Scientist: The target is the ribonuclease VapC: MTPARFLVDTSAVVRLLRDPDVRARWQPQITAGVMGMCPITELELLHSARSKADREEWLELLSATFTWIAMPDRVFSRATEVQAAMTARGTHRSAGAVDLLLAATAELSGLALVHYDHDFDEVIKVTSQPAVWVAAPGSIA

The starting minibinder is: MIEFRADMTPEEFQAYVADAERRHGGRAAFLIEGLFHRVVREHRAEGLSYERLLELFAERYPQ

Computed backbone of the complex, before any changes:
């Protein structure tokens, strides 16, 4: 079993859903099993389920495509540290609690964060963690 | 409507997936791709032909 190398944000999953060229770009990583997803992103996606049956389809997609990633024990303390550092720079309003927890999960787990959301820009300036856009910002496939 | 066949080339399978997206949306296409790539991943060490992988995919996910 190949360890995960990436952790996807909800914004990245939305782009994968909408854009076959984005799916094709990431197909080697998906096939290799290196695309991770943690419980907070799963909860966000499943919030939109329209029924029990729709939720089951979501779960089948997510389990087929992504490797489950536990949120580390110190994720809340790390997210708090990052928010404090962002506050010292005056940028803390750029990222909400969910963004901070996801970024901390990726950082502490040694995974590159995959997203399509400028909200992470100020987080990354503080942490210097690996991060990649799932598709170029503003691109249309 | 493009029908599934285990003897499809990769290009033909892409067309099958694209037809499913047109008819049922991006989540349906992404699911088909994810399930096939799970089969590819699970059998990676076996050196199977593309056709054999599509056969295994159809056997496991017969819809």
């Amino acid at each position: 079993m190949t360890p995960a190398r990436f952790l996807v944000d909800t914004s990245a999953v939305v782009r994968l859903l909408r854009d076959p060229d984005v799916r094709a770009r990431w197909q080697p990583q998906i096939t290799a099993g290196v695309m991770g997803m943690c419980p907070i992103t799963e909860l966000e996606l499943l919030h939109s389920a329209r029924s029990k049956a729709d939720r089951e389809e979501w779960l089948e997609l997510l389990s087929a495509t992504f490797t489950w990633i536990a949120m580390p024990d110190r994720v809340f303390s790390r997210a708090t540290e990052v928010q404090a550092a962002m506050t010292a720079r005056g940028t803390h309003r750029s990222a909400g609690a969910v963004d901070l927890l996801l970024a901390a999960t990726a950082e502490l787990s040694g995974l590159a964060l995959v997203h399509y959301d400028h909200d992470f820009d100020e987080v990354i300036k503080v942490t210097s963690q690996p991060a990649v856009w799932v598709a170029a910002p503003g691109s249309i496939a | 409507m493009i029908e599934f066949r285990a003897d499809m080339t990769p290009e033909e399978f892409q067309a099958y997936v694209a037809d499913a997206e047109r008819r049922h949306g991006g989540r349906a296409a992404f699911l088909i791709e994810g399930l096939f790539h799970r089969v590819v991943r699970e059998h990676r060490a076996e050196g199977l032909s593309y056709e054999r992988l599509l056969e295994l995919f159809a056997e496991r996910y017969p819809q």

Colleague: Every structure and binding outcome here is a computed prediction, not an assay result.

Scientist: Is the binder's F30→L variant predicted to bind more strongly?

Colleague: No, it appears to bind far more weakly. F30, on the binder's second helix, rests against the target's L16, L17, R23, L61 and T65. With leucine, no reliable complex emerges, perhaps because a smaller side chain cannot fill this largely hydrophobic patch. The starting design remains the baseline.

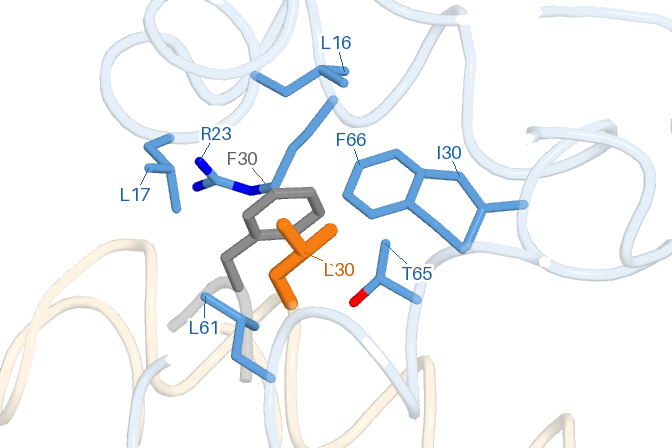
F30→L near target L16, L17, L61 and T65, with the old side chain gray, the new one orange and target residues blue. Here and below, any dashes link polar atoms that lie close in one sampled model; the description keeps to bonds found in a majority of the models.

Scientist: Are E33→V and R41→K tolerated together without loss of affinity?

Colleague: No, much of the predicted affinity is lost. On the same helix, E33 forms a salt bridge with target R23, and R41 hydrogen-bonds to the backbone of target I30 and A64. The variant has no dependable placement, and either mutation could be responsible.

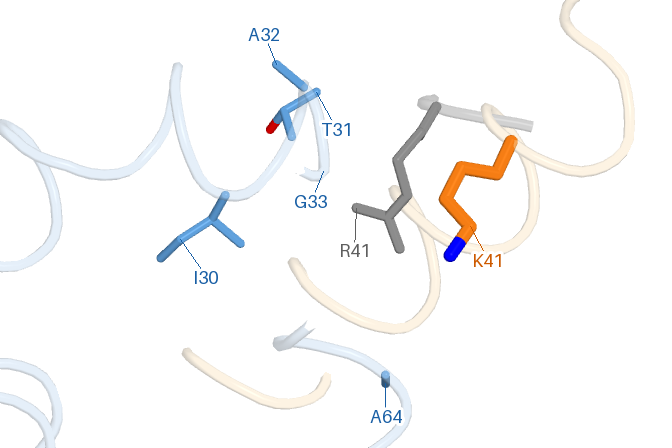
R41→K beside target I30, T31 and A64.

Scientist: Would R27→K with G34→S leave the binder binding any differently?

Colleague: Yes, more strongly in the prediction, so this becomes the baseline. Lysine keeps the salt bridges to target D54 and E57, though it sits near the target's positive R50. Where glycine only grazes target A64 and T65, serine nestles against both and hydrogen-bonds to T65. That plausibly helps, but this design cannot separate the mutations.

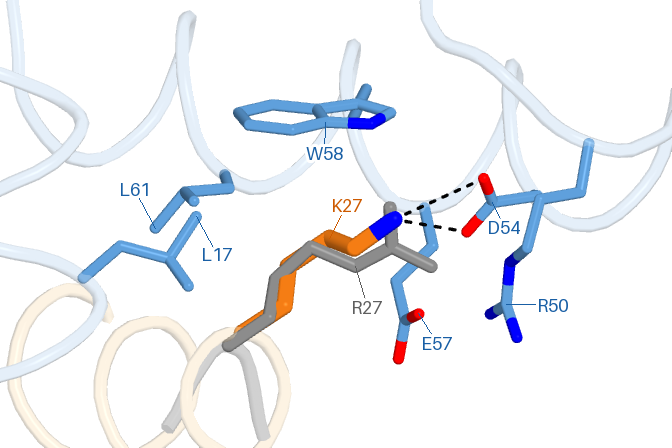
R27→K among target R50, D54, E57 and W58.

Scientist: Is A28→R with R41→L an upgrade?

Colleague: No, a predicted downgrade. Position 28 only brushes target E57 with either side chain. L41 still touches target T31 and A32, but cannot supply arginine's hydrogen bond to the target's I30 backbone, which may explain the loss.

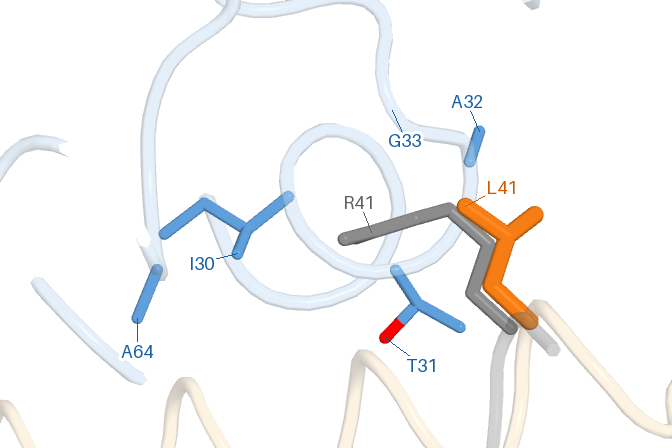
R41→L beside target I30, T31 and A32.

Scientist: So if I introduce H37→L, does binding go down?

Colleague: No, predicted binding goes up, and we keep it. Histidine, on the second helix, touches target Q27 and hydrogen-bonds to T31. Leucine gives up that bond and lies against target Q27 and I30. I infer that a nonpolar side chain suits this spot and the bond is dispensable.

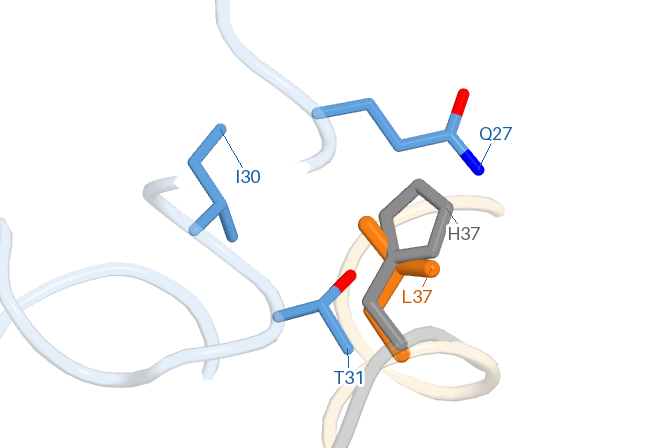
H37→L beside target Q27, I30 and T31.

Scientist: Gain, loss or no change from L35→Q with L37→A?

Colleague: A predicted gain, and both join the baseline. L35 only skims target E60 and A64, whereas glutamine hydrogen-bonds to E60. A37 trades target Q27 and I30 for T31. Elsewhere, binder R38 gains a salt bridge to target E60, binder R44 a hydrogen bond to target T2, and binder E21 a contact with target P20, while F30 loses touch with target I30. The binder may settle slightly differently, and neither mutation alone gets the credit.

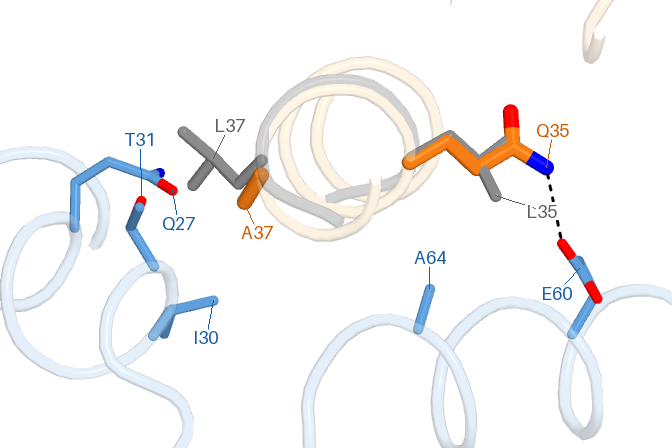
L35→Q and L37→A near target Q27, I30, T31, E60 and A64.

Scientist: Is the R41→Q variant predicted to bind more strongly?

Colleague: No, it appears to bind more weakly. Arginine reaches the backbone of target I30 and A64, while the shorter glutamine merely grazes target T31, A32 and G33. Binder Q35's bond to target E60 also disappears, suggesting that R41 steadies the wider interface.

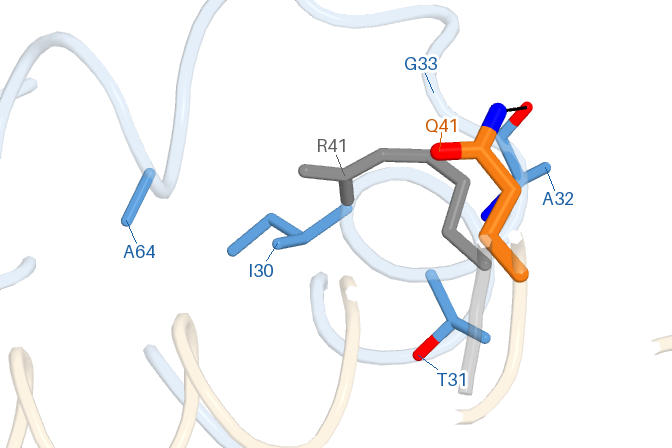
R41→Q beside target I30, T31, G33 and A64.

Scientist: Are K27→Y and A29→P tolerated without loss of affinity?

Colleague: No, predicted affinity falls. Tyrosine hydrogen-bonds to target D54 but gives up lysine's salt bridges to D54 and E57. Position 29 hardly meets target R23 either way, yet proline may strain the helix, and binder E21 loses its salt bridge to R23. Either mutation could be costly.

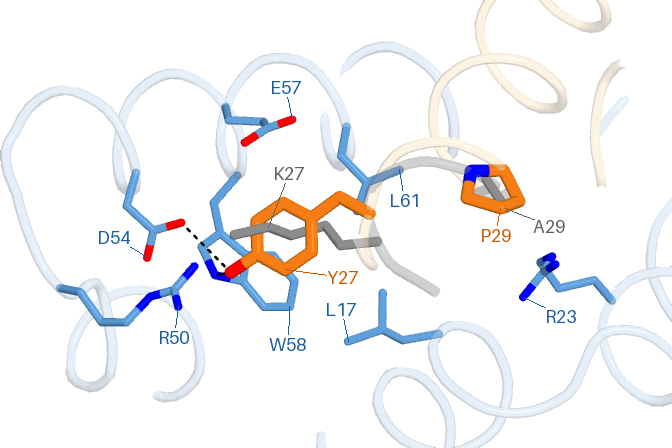
K27→Y and A29→P near target L17, R23, D54 and E57.

Scientist: Would F30→E with R41→N bind any differently from the baseline?

Colleague: Yes, it is predicted to bind far more weakly, with no trustworthy arrangement on the target. Glutamate would bring a charge to F30's hydrophobic patch, and asparagine probably falls short of R41's backbone partners. Their shares of the loss are unclear.

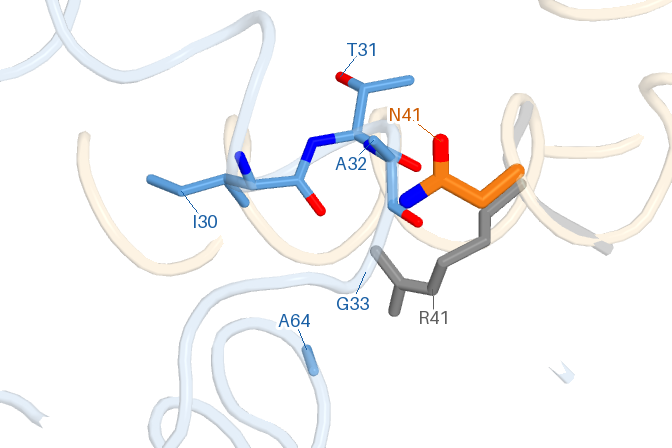
R41→N overlaid on the baseline's pose, near target I30, T31 and A64.

Scientist: Is R44→V an upgrade?

Colleague: No, a large predicted downgrade. R44, further along the second helix, hydrogen-bonds to T2 near the target's N-terminus. Valine makes no lasting contact, and binder K27 loses touch with target L61. Length and a hydrogen-bond donor seem to matter here, though that bond alone hardly explains so large a drop.

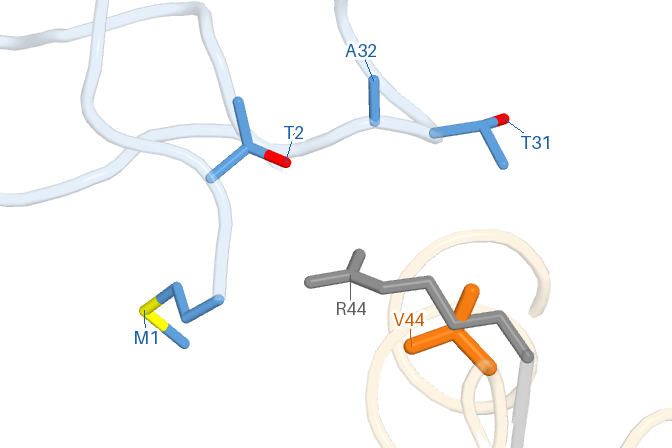
R44→V near target M1, T2, T31 and A32.

Scientist: If I introduce R44→L and Y61→S, does binding go down?

Colleague: Yes, predicted binding drops steeply. Leucine loses the bond to target T2, and serine loses the faint contact that binder Y61, in a loop, makes with target E60. Binder R38 also loses its salt bridge to E60 and a hydrogen bond to target S63, while R41's backbone bonding shifts from target A64 to T31. The disturbance spreads beyond either mutation.

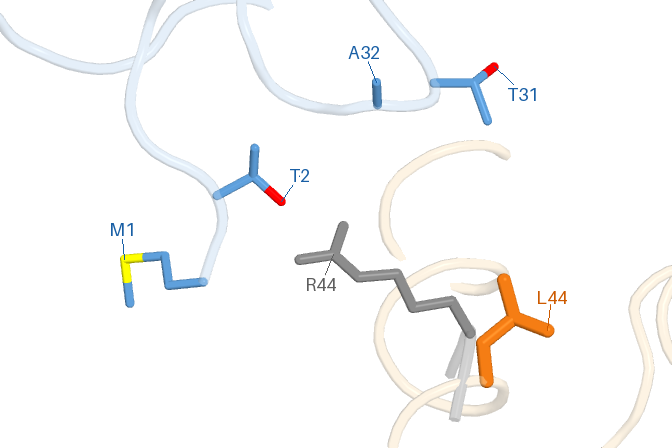
R44→L near target M1, T2, T31 and A32.

Scientist: Gain, loss or no change from F30→M with R44→L?

Colleague: A predicted loss, though milder than the previous one. Methionine reaches the same target residues as phenylalanine, so a long hydrophobic side chain can apparently occupy the patch. L44 again has no stable partner, and binder R41 loses its bond to target A64. Methionine's own effect remains uncertain.

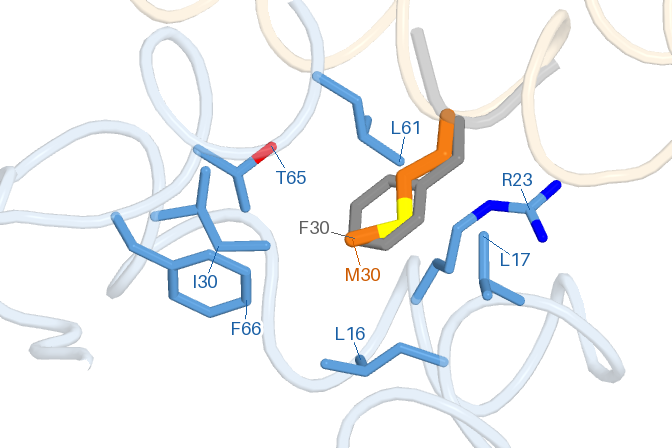
F30→M among target L16, L17, R23, L61 and T65.

Scientist: Is the variant with S34→E and R44→M predicted to bind more strongly?

Colleague: No, it appears far weaker, and no convincing complex forms. Glutamate may crowd the spot where serine fits against target A64 and T65, and methionine cannot replace arginine's hydrogen bond to target T2. Both are plausible causes.

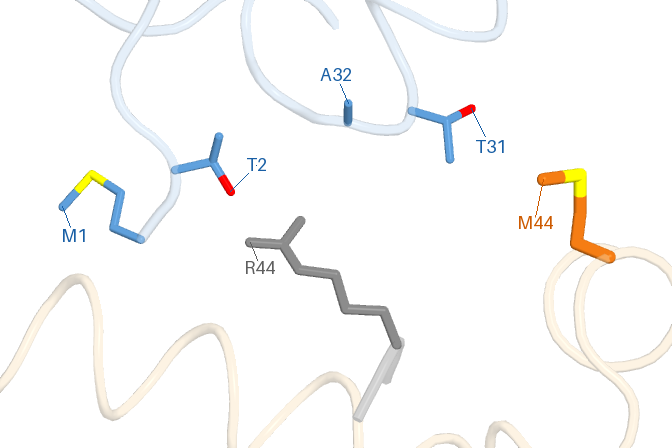
R44→M overlaid on the baseline's pose, near target M1, T2 and T31.

Scientist: Is R41→N alone tolerated without loss of affinity?

Colleague: No, predicted affinity is lost. Asparagine touches target T31 but misses the I30 and A64 backbone, and binder Q35 again loses target E60. The drop is smaller than with F30→E included, which suggests that glutamate adds its own penalty.

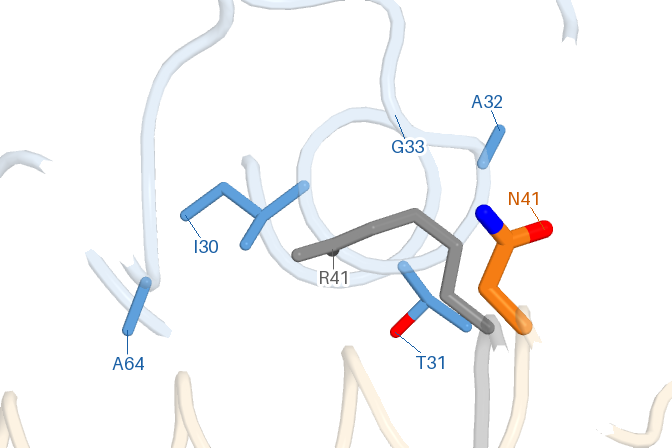
R41→N beside target I30, T31 and A64.

Scientist: Would A29→V with R41→D bind any differently?

Colleague: Yes, far more weakly by prediction, and its position on the target is unresolved. A29 scarcely contacts target R23, but valine is less comfortable in a helix. Aspartate is short and negative, a poor partner for the backbone carbonyls that arginine presumably engages. Both may contribute.

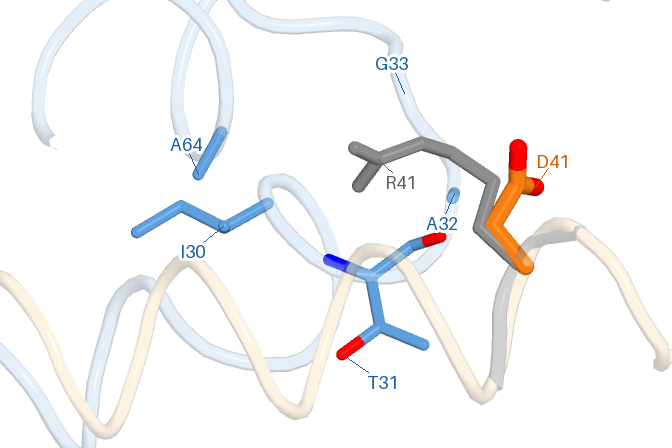
R41→D overlaid on the baseline's pose, near target I30, T31 and A64.

Scientist: Is K27→R an upgrade?

Colleague: No, more of a predicted sidegrade, so lysine stays. Both side chains form salt bridges with target D54 and E57 and lie along L17, W58 and L61. Either long, positive residue seems to serve, which hints that G34→S drives the earlier paired gain, although the surrounding sequence differs.

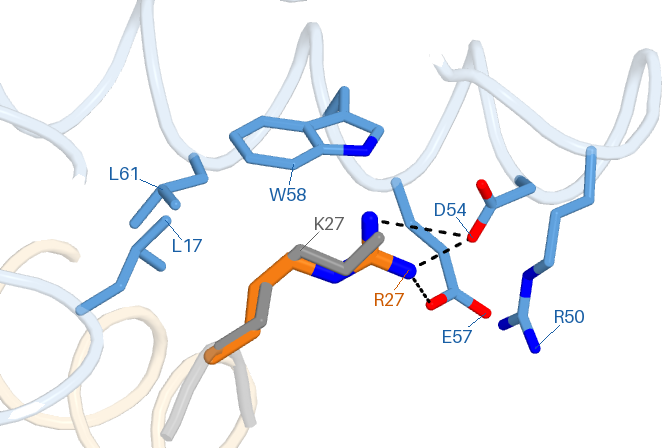
K27→R among target L17, D54, E57, W58 and L61.

Scientist: Which design comes out best overall?

Colleague: The one carrying R27→K, G34→S, L35→Q and H37→A, predicted to bind far better than the start, with a confidently modelled interface: MIEFRADMTPEEFQAYVADAERRHGGKAAFLIESQFARVVREHRAEGLSYERLLELFAERYPQ

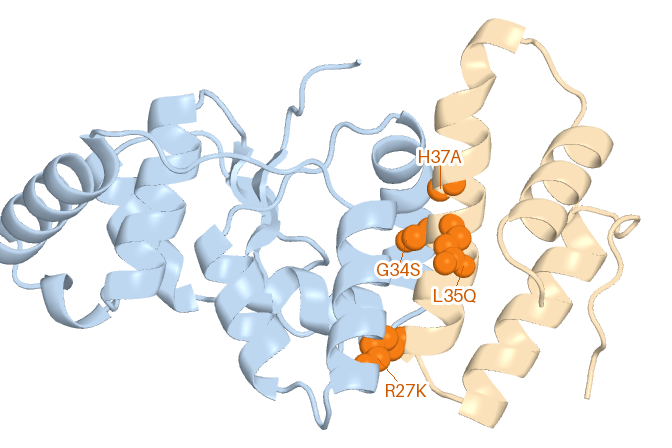
The final complex, with the target pale blue, the binder pale orange and side chains that differ from the start as orange spheres.

Scientist: So what does this target want from a binder?

Colleague: The predictions favor a helix with phenylalanine at 30 against the target's hydrophobic patch, and lysine or arginine at 27 facing target D54 and E57. They favor arginine at 41, reaching the target's I30 and A64 backbone, and at 44, reaching target T2.

Around these, the best design has a small serine at 34 for target T65, a small nonpolar alanine at 37 against target T31, Q35 and R38 engaging target E60, and E21 and E33 pairing with target R23, though these are not tested singly.

The predictions disfavor leucine or glutamate at 30, shorter side chains at 41 and hydrophobic ones at 44. On weaker evidence from paired mutations, they also argue against losing the positive charge at 27, proline at 29 and glutamate at 34.